Researcher: The target is a Rho termination factor N-terminal domain-containing protein from Picrophilus oshimae, possibly just one domain of it: MSDKKAREMVNILRYLARKIEENPELCDIIKINISYQGHEKDINVFKMYSENRMDELYGMDLESLKYIMKKYNIRSTRGMDKNDMINAIKSSIEKKYKKGSSFMR

The starting design is a 74-residue minibinder: HELSIYMYAKLPPEGPGLEEKRRRRVRSVLRALRGLATAIEAGDIEAMERILRDFPRAARGVGAEASASLTVNQ

Predicted structure:
């Protein structure tokens, strides 16, 4: 059970809400970014591309797709749905793979 | 299982006629944070997803950048 992790996250969220309520100007200068690392998955999209397994992207959830985009520094825009993310990943990885291949011969 | 929550909101600039828009944004942020804390405490993943999915739309209604996402990986 991850009760301890959930309690910590609840405490952080409530603390932030209290601080913002006391000082609404904090909304202007802070980004609320709460993440707790789930690194048990080792996703290598270049390997997926080289092994012709890019269709596996369609079976991934949004968290996995967002993780891939962040890991490979792929620009995302607001309102991207799942297919948009998959297309962006495929395009970016293909370009990077081709450039790396050409350079290395 | 791990939870990854990302929220980003930026208030509209201060200025004449913008006070109500800023107050709405602050209320949206507070409601989302408090609602999210309650949903996590209850273990209600569907509520968490709903709050984060709806947050950018509710916050953008006051004319500023906002984003949020939730992914639950089992």
């Amino acid at each position: 059970m991850s009760d301890k992790k959930a309690r910590e996250m609840v405490n952080i969220l409530r603390y932030l809400a209290r601080k913002i309520e006391e000082n609404p100007e904090l909304c202007d200068i802070i980004k609320i970014n709460i993440s707790y690392q789930g690194h048990e998955k080792d996703i290598n999209v270049f390997k997926m591309y080289s092994e012709n397994r890019m269709d596996e992207l369609y079976g991934m959830d949004l968290e996995s797709l967002k993780y891939i985009m962040k890991k490979y520094n792929i620009r995302s825009t607001r309102g991207m749905d799942k297919n948009d993310m998959i297309n962006a990943i495929k395009s970016s990885i293909e370009k990077k793979y081709k450039k790396g291949s050409s350079f290395m011969r | 299982h791990e939870l990854s929550i990302y929220m980003y909101a930026k208030l509209p600039p201060e200025g004449p006629g913008l006070e109500e828009k800023r107050r709405r944004r602050v209320r949206s942020v507070l409601r989302a944070l408090r609602g999210l804390a309650t949903a996590i405490e209850a273990g209600d993943i569907e509520a968490m997803e709903r709050i984060l999915r709806d947050f950018p739309r509710a916050a953008r209604g006051v004319g500023a950048e906002a984003s949020a996402s939730l992914t639950v990986n089992q």

Which site are we looking at?

Modeller: It combines a helical surface, mainly from the target's A6 to E21, with a strand stretch from I29 to G38. Between them lie the target's P24, C27 and D28. The starting binder has no dependable pose. All structures and effects here come from comparing computed predictions, and nothing is measured.

Researcher: Might R34M with A37D, both in the binder's first helix, make it a weaker binder?

Modeller: Yes, it is predicted to be weaker. The pair removes a positive charge and puts an acid in place of a small nonpolar side chain. Neither design docks convincingly, so contacts cannot explain the loss or assign it to either change.

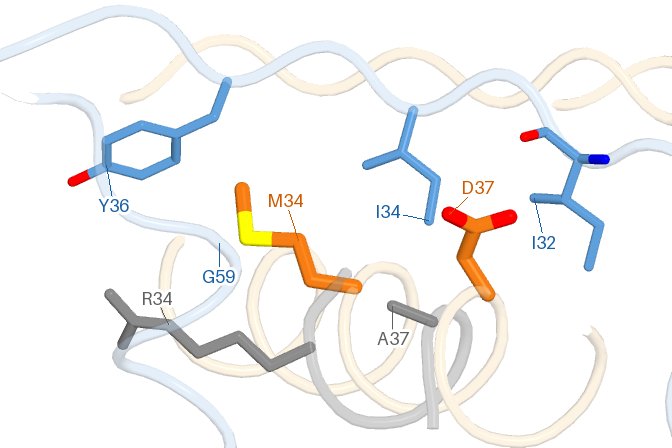
Binder changes R34M and A37D near the target's I32, I34, Y36 and G59, with old side chains gray, new ones orange and target residues blue. Each close-up shows one of several predicted models, with close polar atoms joined by dashes; some don't hold up in repeat predictions, and the text doesn't count them.

Researcher: What's the verdict on I40V, in the same helix?

Modeller: Indifferent, with no real change in predicted binding. Valine is one carbon shorter than isoleucine, and the pose stays uncertain with either. We keep the starting design.

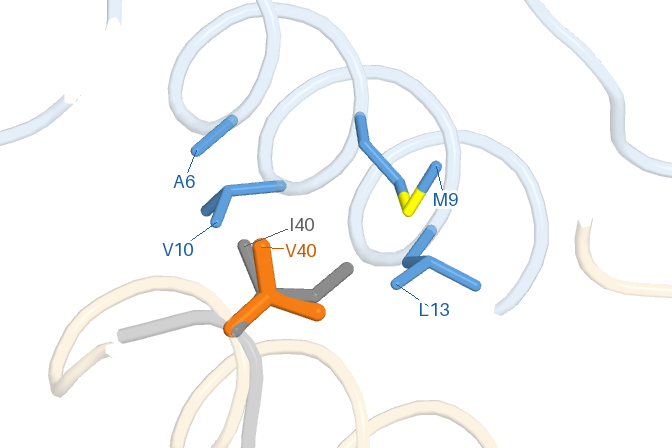
Binder change I40V with the target's A6, M9, V10 and L13.

Researcher: Does the L11R variant, in the loop after the binder's first strand, bind more tightly?

Modeller: Yes, more tightly in the prediction. A credible pose now appears, with the binder's R11 grazing the target's D28. A positive side chain plausibly suits that acidic neighbour, though the contact is light. This becomes the best design so far.

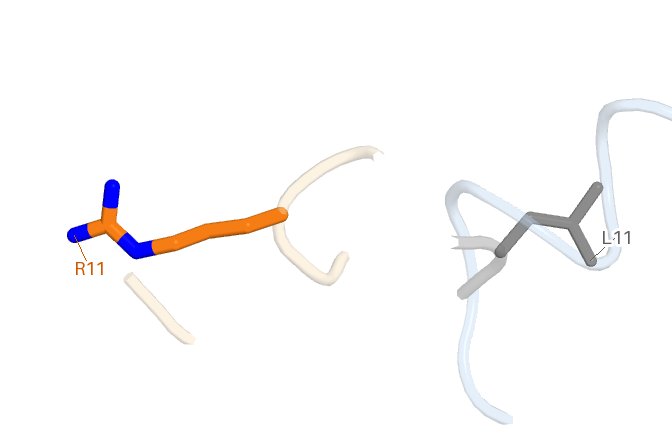
Binder change L11R, with no target residue close enough to draw.

Researcher: I'm worried H1K, at the start of the first strand, might hurt binding. Should I be?

Modeller: Yes, binding is predicted to worsen. Histidine only skims the target's Q37 and G38, while lysine rests against Y36 and Q37. Elsewhere, the binder's V62 and G63 gain contacts, but its R25 loses a hydrogen bond to the backbone of target C27. These mixed changes offer no clear cause. H1 stays.

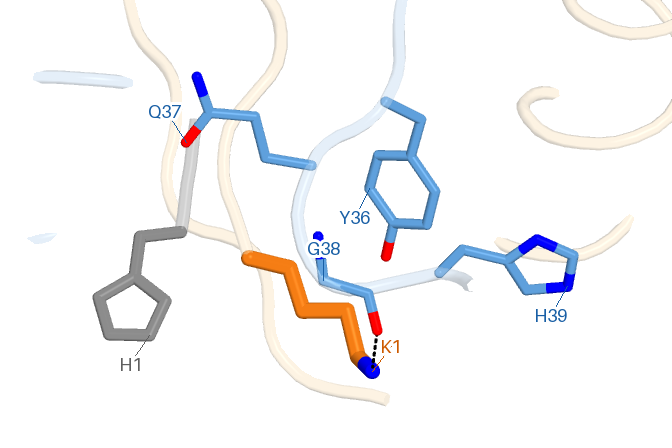
Binder change H1K with the target's Y36, Q37, G38 and H39.

Researcher: Could you tell me whether M7L, further along that strand, weakens binding?

Modeller: It is predicted to strengthen it, in fact. Methionine lies against the target's L16, I30 and I32, whereas leucine keeps only I32, and the binder's Y6 loses touch with target N33. The thinner contacts do not explain the gain, although branched, less flexible leucine may fit this hydrophobic spot more neatly. L7 is carried forward.

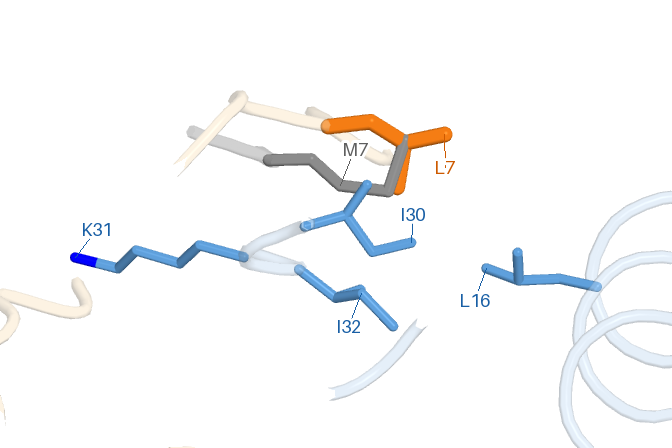
Binder change M7L with the target's L16, I30, K31 and I32.

Researcher: What's the verdict on E2R in the first strand together with L52R in the second helix?

Modeller: Favorable, with stronger predicted binding. The binder's R2 keeps the backbone hydrogen bond that E2 makes with target Q37 and adds one to the backbone of target G59. The binder's R52 retains leucine's contacts with target I34 and Y36 and adds S35, though it comes near a like charge, the target's R53.

The pose shifts too. The binder's H1 gains a hydrogen bond to target Y36, while its L3 leaves target M9. Neither change can take the credit alone, and both join the best design so far.

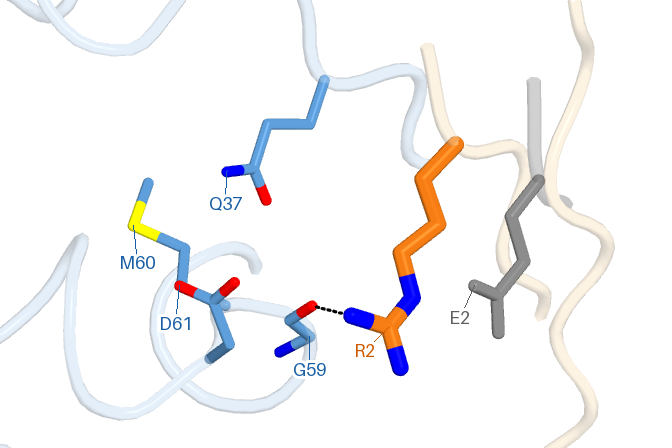
Binder change E2R with the target's Q37, G59, M60 and D61.

Researcher: On this background, does I40V bind more tightly than the best design so far?

Modeller: No, just about as tightly, as modelled. Both side chains nestle against the target's A6, M9 and V10, so this nonpolar patch seems content with either size. Contacts elsewhere reshuffle without a net benefit, and I40 stays.

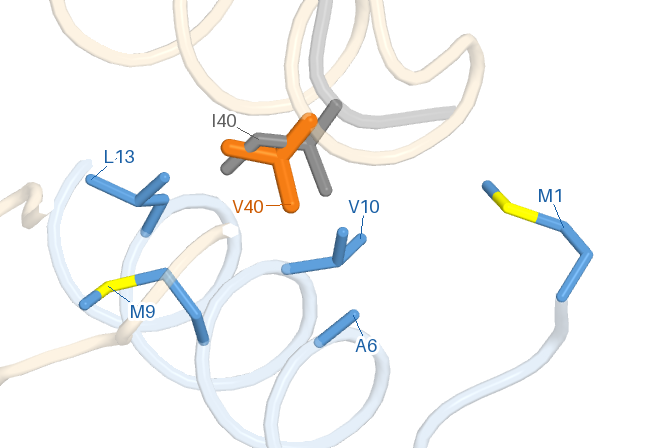
Binder change I40V with the target's M1, A6, M9, V10 and L13.

Researcher: Should I worry that R25L, in the first helix, will wreck binding?

Modeller: No, it is expected to enhance it. Arginine leans on the target's C27 and hydrogen-bonds to the backbone of I32, while leucine merely brushes C27. The pose moves: the binder's H1 trades its contacts with target Y36 for a backbone hydrogen bond with G38, its L3 settles against target M1 and M9, and its R2 loses the backbone bond with Q37.

Leucine itself contributes little contact, so I infer that removing the long, charged arginine lets the binder seat better. L25 is carried forward.

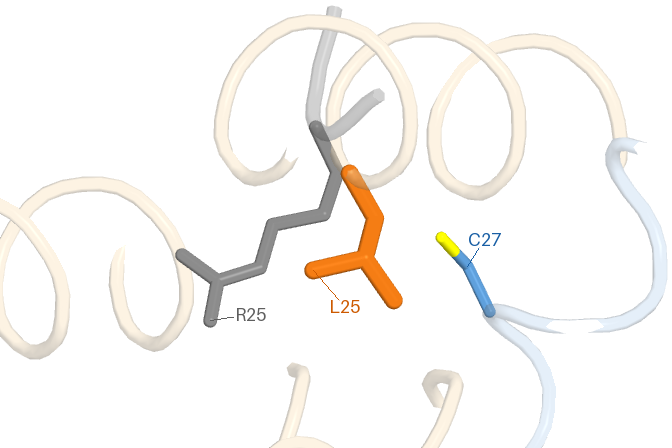
Binder change R25L with the target's C27.

Researcher: I was wondering whether R34K, in the same helix, makes a weaker binder.

Modeller: Not weaker, just equivalent in the prediction. The binder's R34 touches target A17 and E21 and forms a salt bridge with E21. Lysine keeps the bridge and the A17 contact, which suggests that either positive side chain serves. We keep R34.

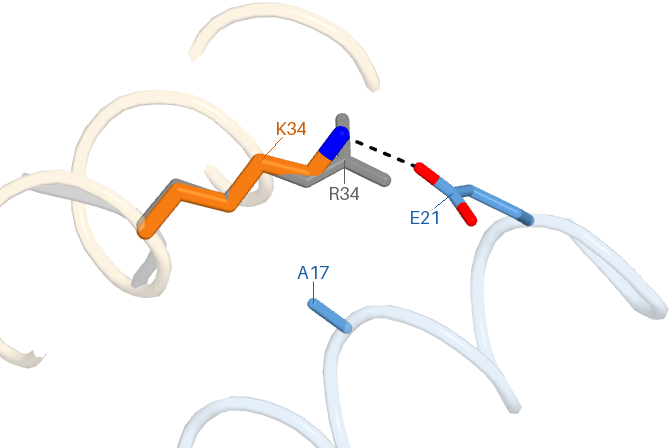
Binder change R34K with the target's A17 and E21.

Researcher: What's the verdict on L7K with Y8H, both in the first strand?

Modeller: Unfavorable, with much weaker predicted binding. The binder's L7 makes a backbone hydrogen bond with target I32, but K7 only grazes I29, I30 and K31. H8 keeps tyrosine's contact with target K31 and gains a backbone bond with I29.

The binder's Y6 now pairs with target K31, while its H1 and L3 lose their holds on G38, M1 and M9. The strand appears to slip out of register. A charge at hydrophobic position 7 is a plausible cause, but this pair does not isolate it. Neither change is kept.

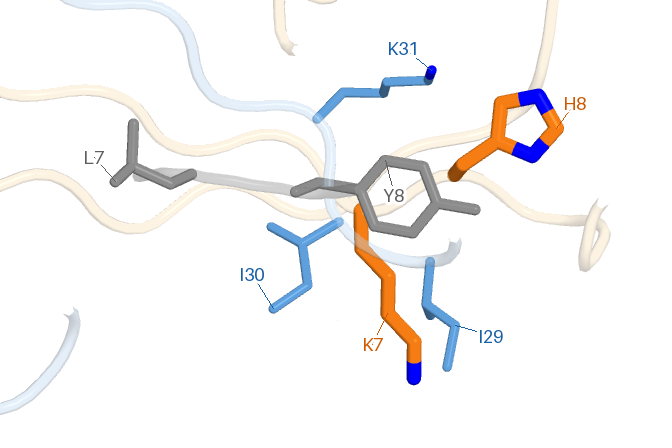
Binder changes L7K and Y8H with the target's I29, I30 and K31.

Researcher: Does R11D, in the loop, bind more tightly than the best design so far?

Modeller: No, far less tightly by prediction. The binder's R11 now rests against target D28 and shares a backbone hydrogen bond with it. With aspartate, there is no longer a reliable pose. Repulsion between neighbouring acids is a reasonable inference.

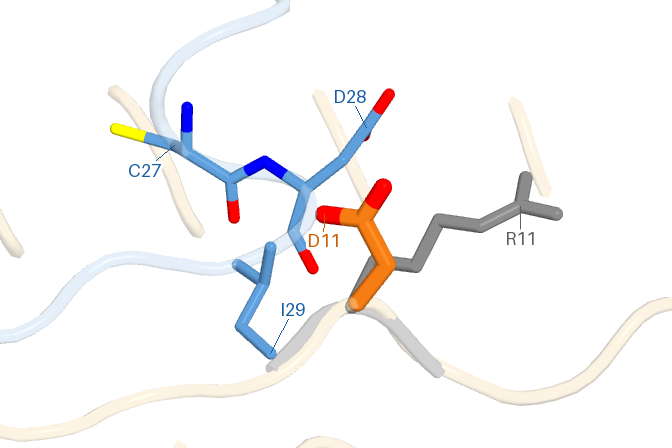
Binder change R11D with the target's C27, D28 and I29.

Researcher: And R11E? Should I be worried about that?

Modeller: Yes, binding is predicted to worsen sharply. Glutamate reaches further than aspartate, yet the pose is just as unresolved. Leucine here gives no settled pose in the starting design either, so arginine seems to offer more than the absence of a negative charge. R11 stays.

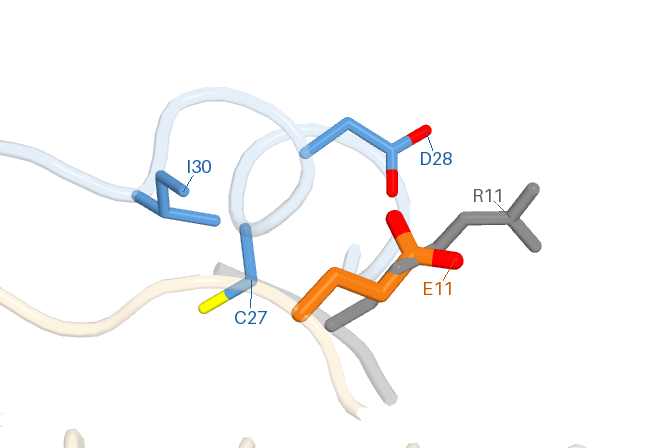
Binder change R11E with the target's C27, D28 and I30.

Researcher: Might V62T, in the binder's second helix, weaken binding?

Modeller: Yes, the variant is modelled as weaker. Valine has no consistent target contact, and threonine just skims target Y58. The pose shifts, restoring the binder's H1 and R2 bonds to target Y36 and Q37, but costing its L3 the backbone bond with Y36 and its S4 a hydrogen bond to S35. The effect looks indirect, perhaps because a polar group disturbs the binder's own packing. V62 stays.

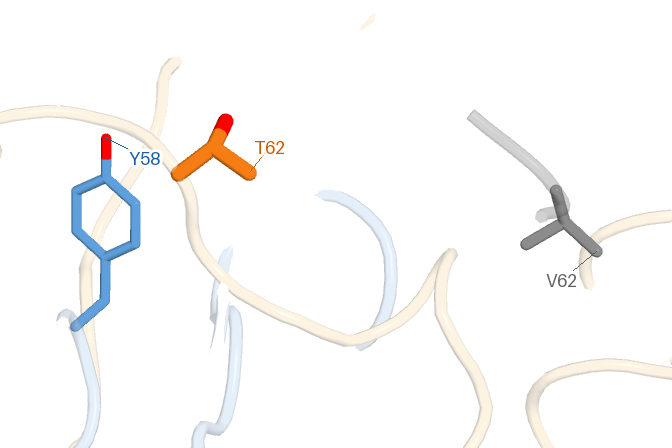
Binder change V62T with the target's Y58.

Researcher: What's the verdict on R2N, in the first strand?

Modeller: Indifferent, with predicted binding about the same. In the current pose, the binder's R2 only brushes target Y36 and Q37. Asparagine sits against Q37 and hydrogen-bonds to the backbone of G38, while the binder's H1 loses its own bond to G38. That looks like an even trade, and R2 stays.

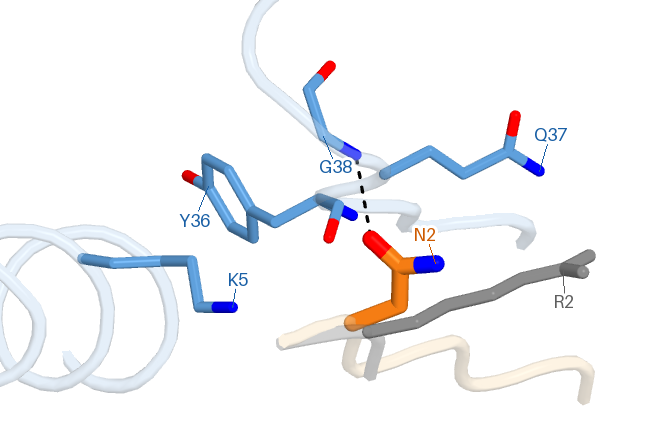
Binder change R2N with the target's K5, Y36, Q37 and G38.

Researcher: Does E41D, in the first helix, bind more tightly?

Modeller: No, it is predicted to bind about as tightly. The binder's E41 touches target V10 and forms a salt bridge with R14. The shorter aspartate gives up both and bridges to target R7 instead, while the binder's L3 leaves target M1. The new charge partner may compensate. We keep E41.

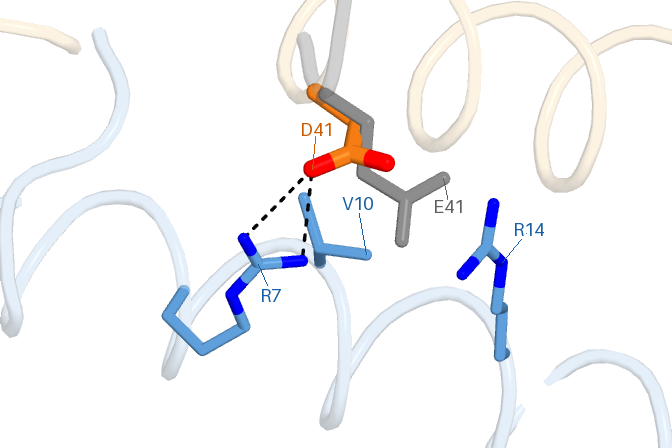
Binder change E41D with the target's R7, V10 and R14.

Researcher: I'm worried L7E, in the first strand, might wreck binding. Should I be?

Modeller: Yes, predicted binding is much worse. Glutamate loses leucine's backbone hydrogen bond with target I32 and makes only glancing contact with I30 and K31. The pose shifts, and the binder's H1 and L3 lose their backbone bonds with target G38 and Y36.

Methionine and leucine both fit here, while both variants carrying a charge fare badly. I infer that the strand pairs properly when this side chain can lie among the target's hydrophobic residues. L7 stays.

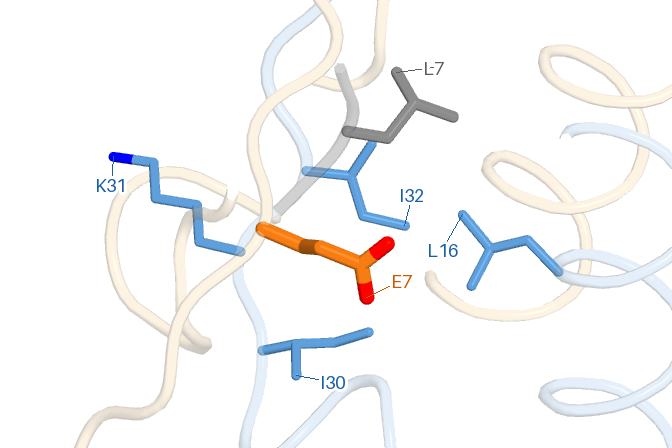
Binder change L7E with the target's L16, I30, K31 and I32.

Researcher: Could you tell me whether R2S together with E41D makes a weaker binder?

Modeller: Not weaker, roughly equivalent in the prediction. The binder's S2 rests against target Q37, and its D41 only grazes V10 and R14, with no salt bridge. Its L3 gains contact with target Y36, while its S4 loses the bond to S35. Both changed positions seem forgiving, and neither change is kept.

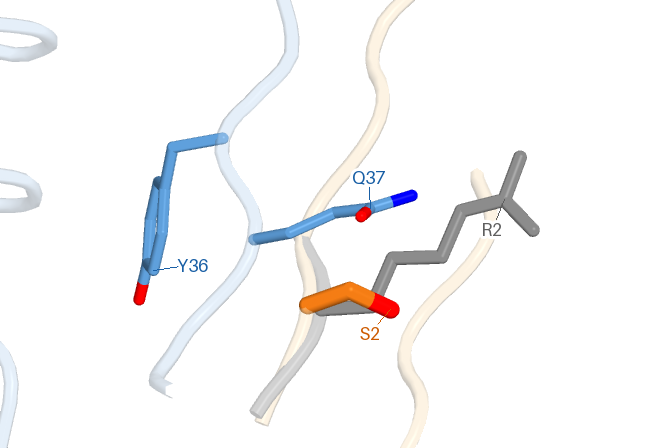
Binder change R2S with the target's Y36 and Q37.

Researcher: Which design comes out best overall?

Modeller: The one carrying E2R, M7L, L11R, R25L and L52R, which has a confident modelled interface and is predicted to bind far better than the start: HRLSIYLYAKRPPEGPGLEEKRRRLVRSVLRALRGLATAIEAGDIEAMERIRRDFPRAARGVGAEASASLTVNQ

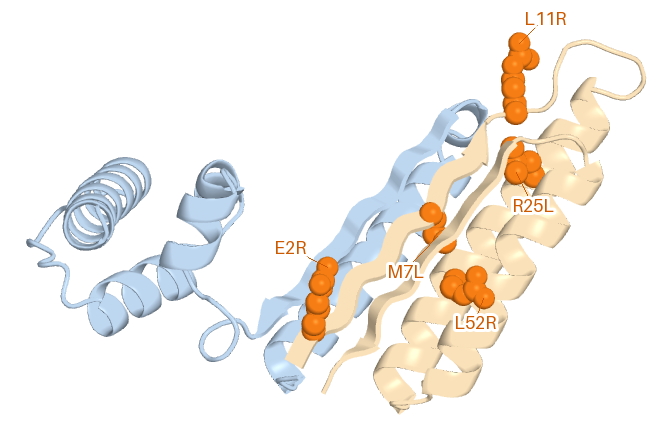
The whole final complex, with the target pale blue, the binder pale orange and side chains that differ from the start as orange spheres.

Researcher: So what does this target want from a binder?

Modeller: The predictions favor a strand paired with the target's strand, and a helix covering its helical surface. The binder's H1, L3, I5, L7 and A9 make backbone hydrogen bonds with target G38, Y36, I34, I32 and I30, respectively. Nonpolar side chains suit binder positions 3 and 5, beside target M9, and position 7, where leucine does best of those tried. The binder's S4, Y6 and Y8 meet target S35, N33 and K31. Arginine is favored at binder position 11, beside target D28.

On the binder's helix, nonpolar V26, V29, L30, L33, A37 and I40 cover the target from C27 back to A6, though most are never varied on their own. Salt bridges join binder R22, R34 and E41 to target D28, E21 and R14. Lysine also serves at binder position 34, valine at 40 and aspartate at 41, and position 2 accepts several polar side chains. Leucine is preferred to arginine at 25.

Above all, the predictions argue against an acid at binder position 11 or a charge at 7, and less strongly against lysine at 1, threonine at 62 and the R34M and A37D pair.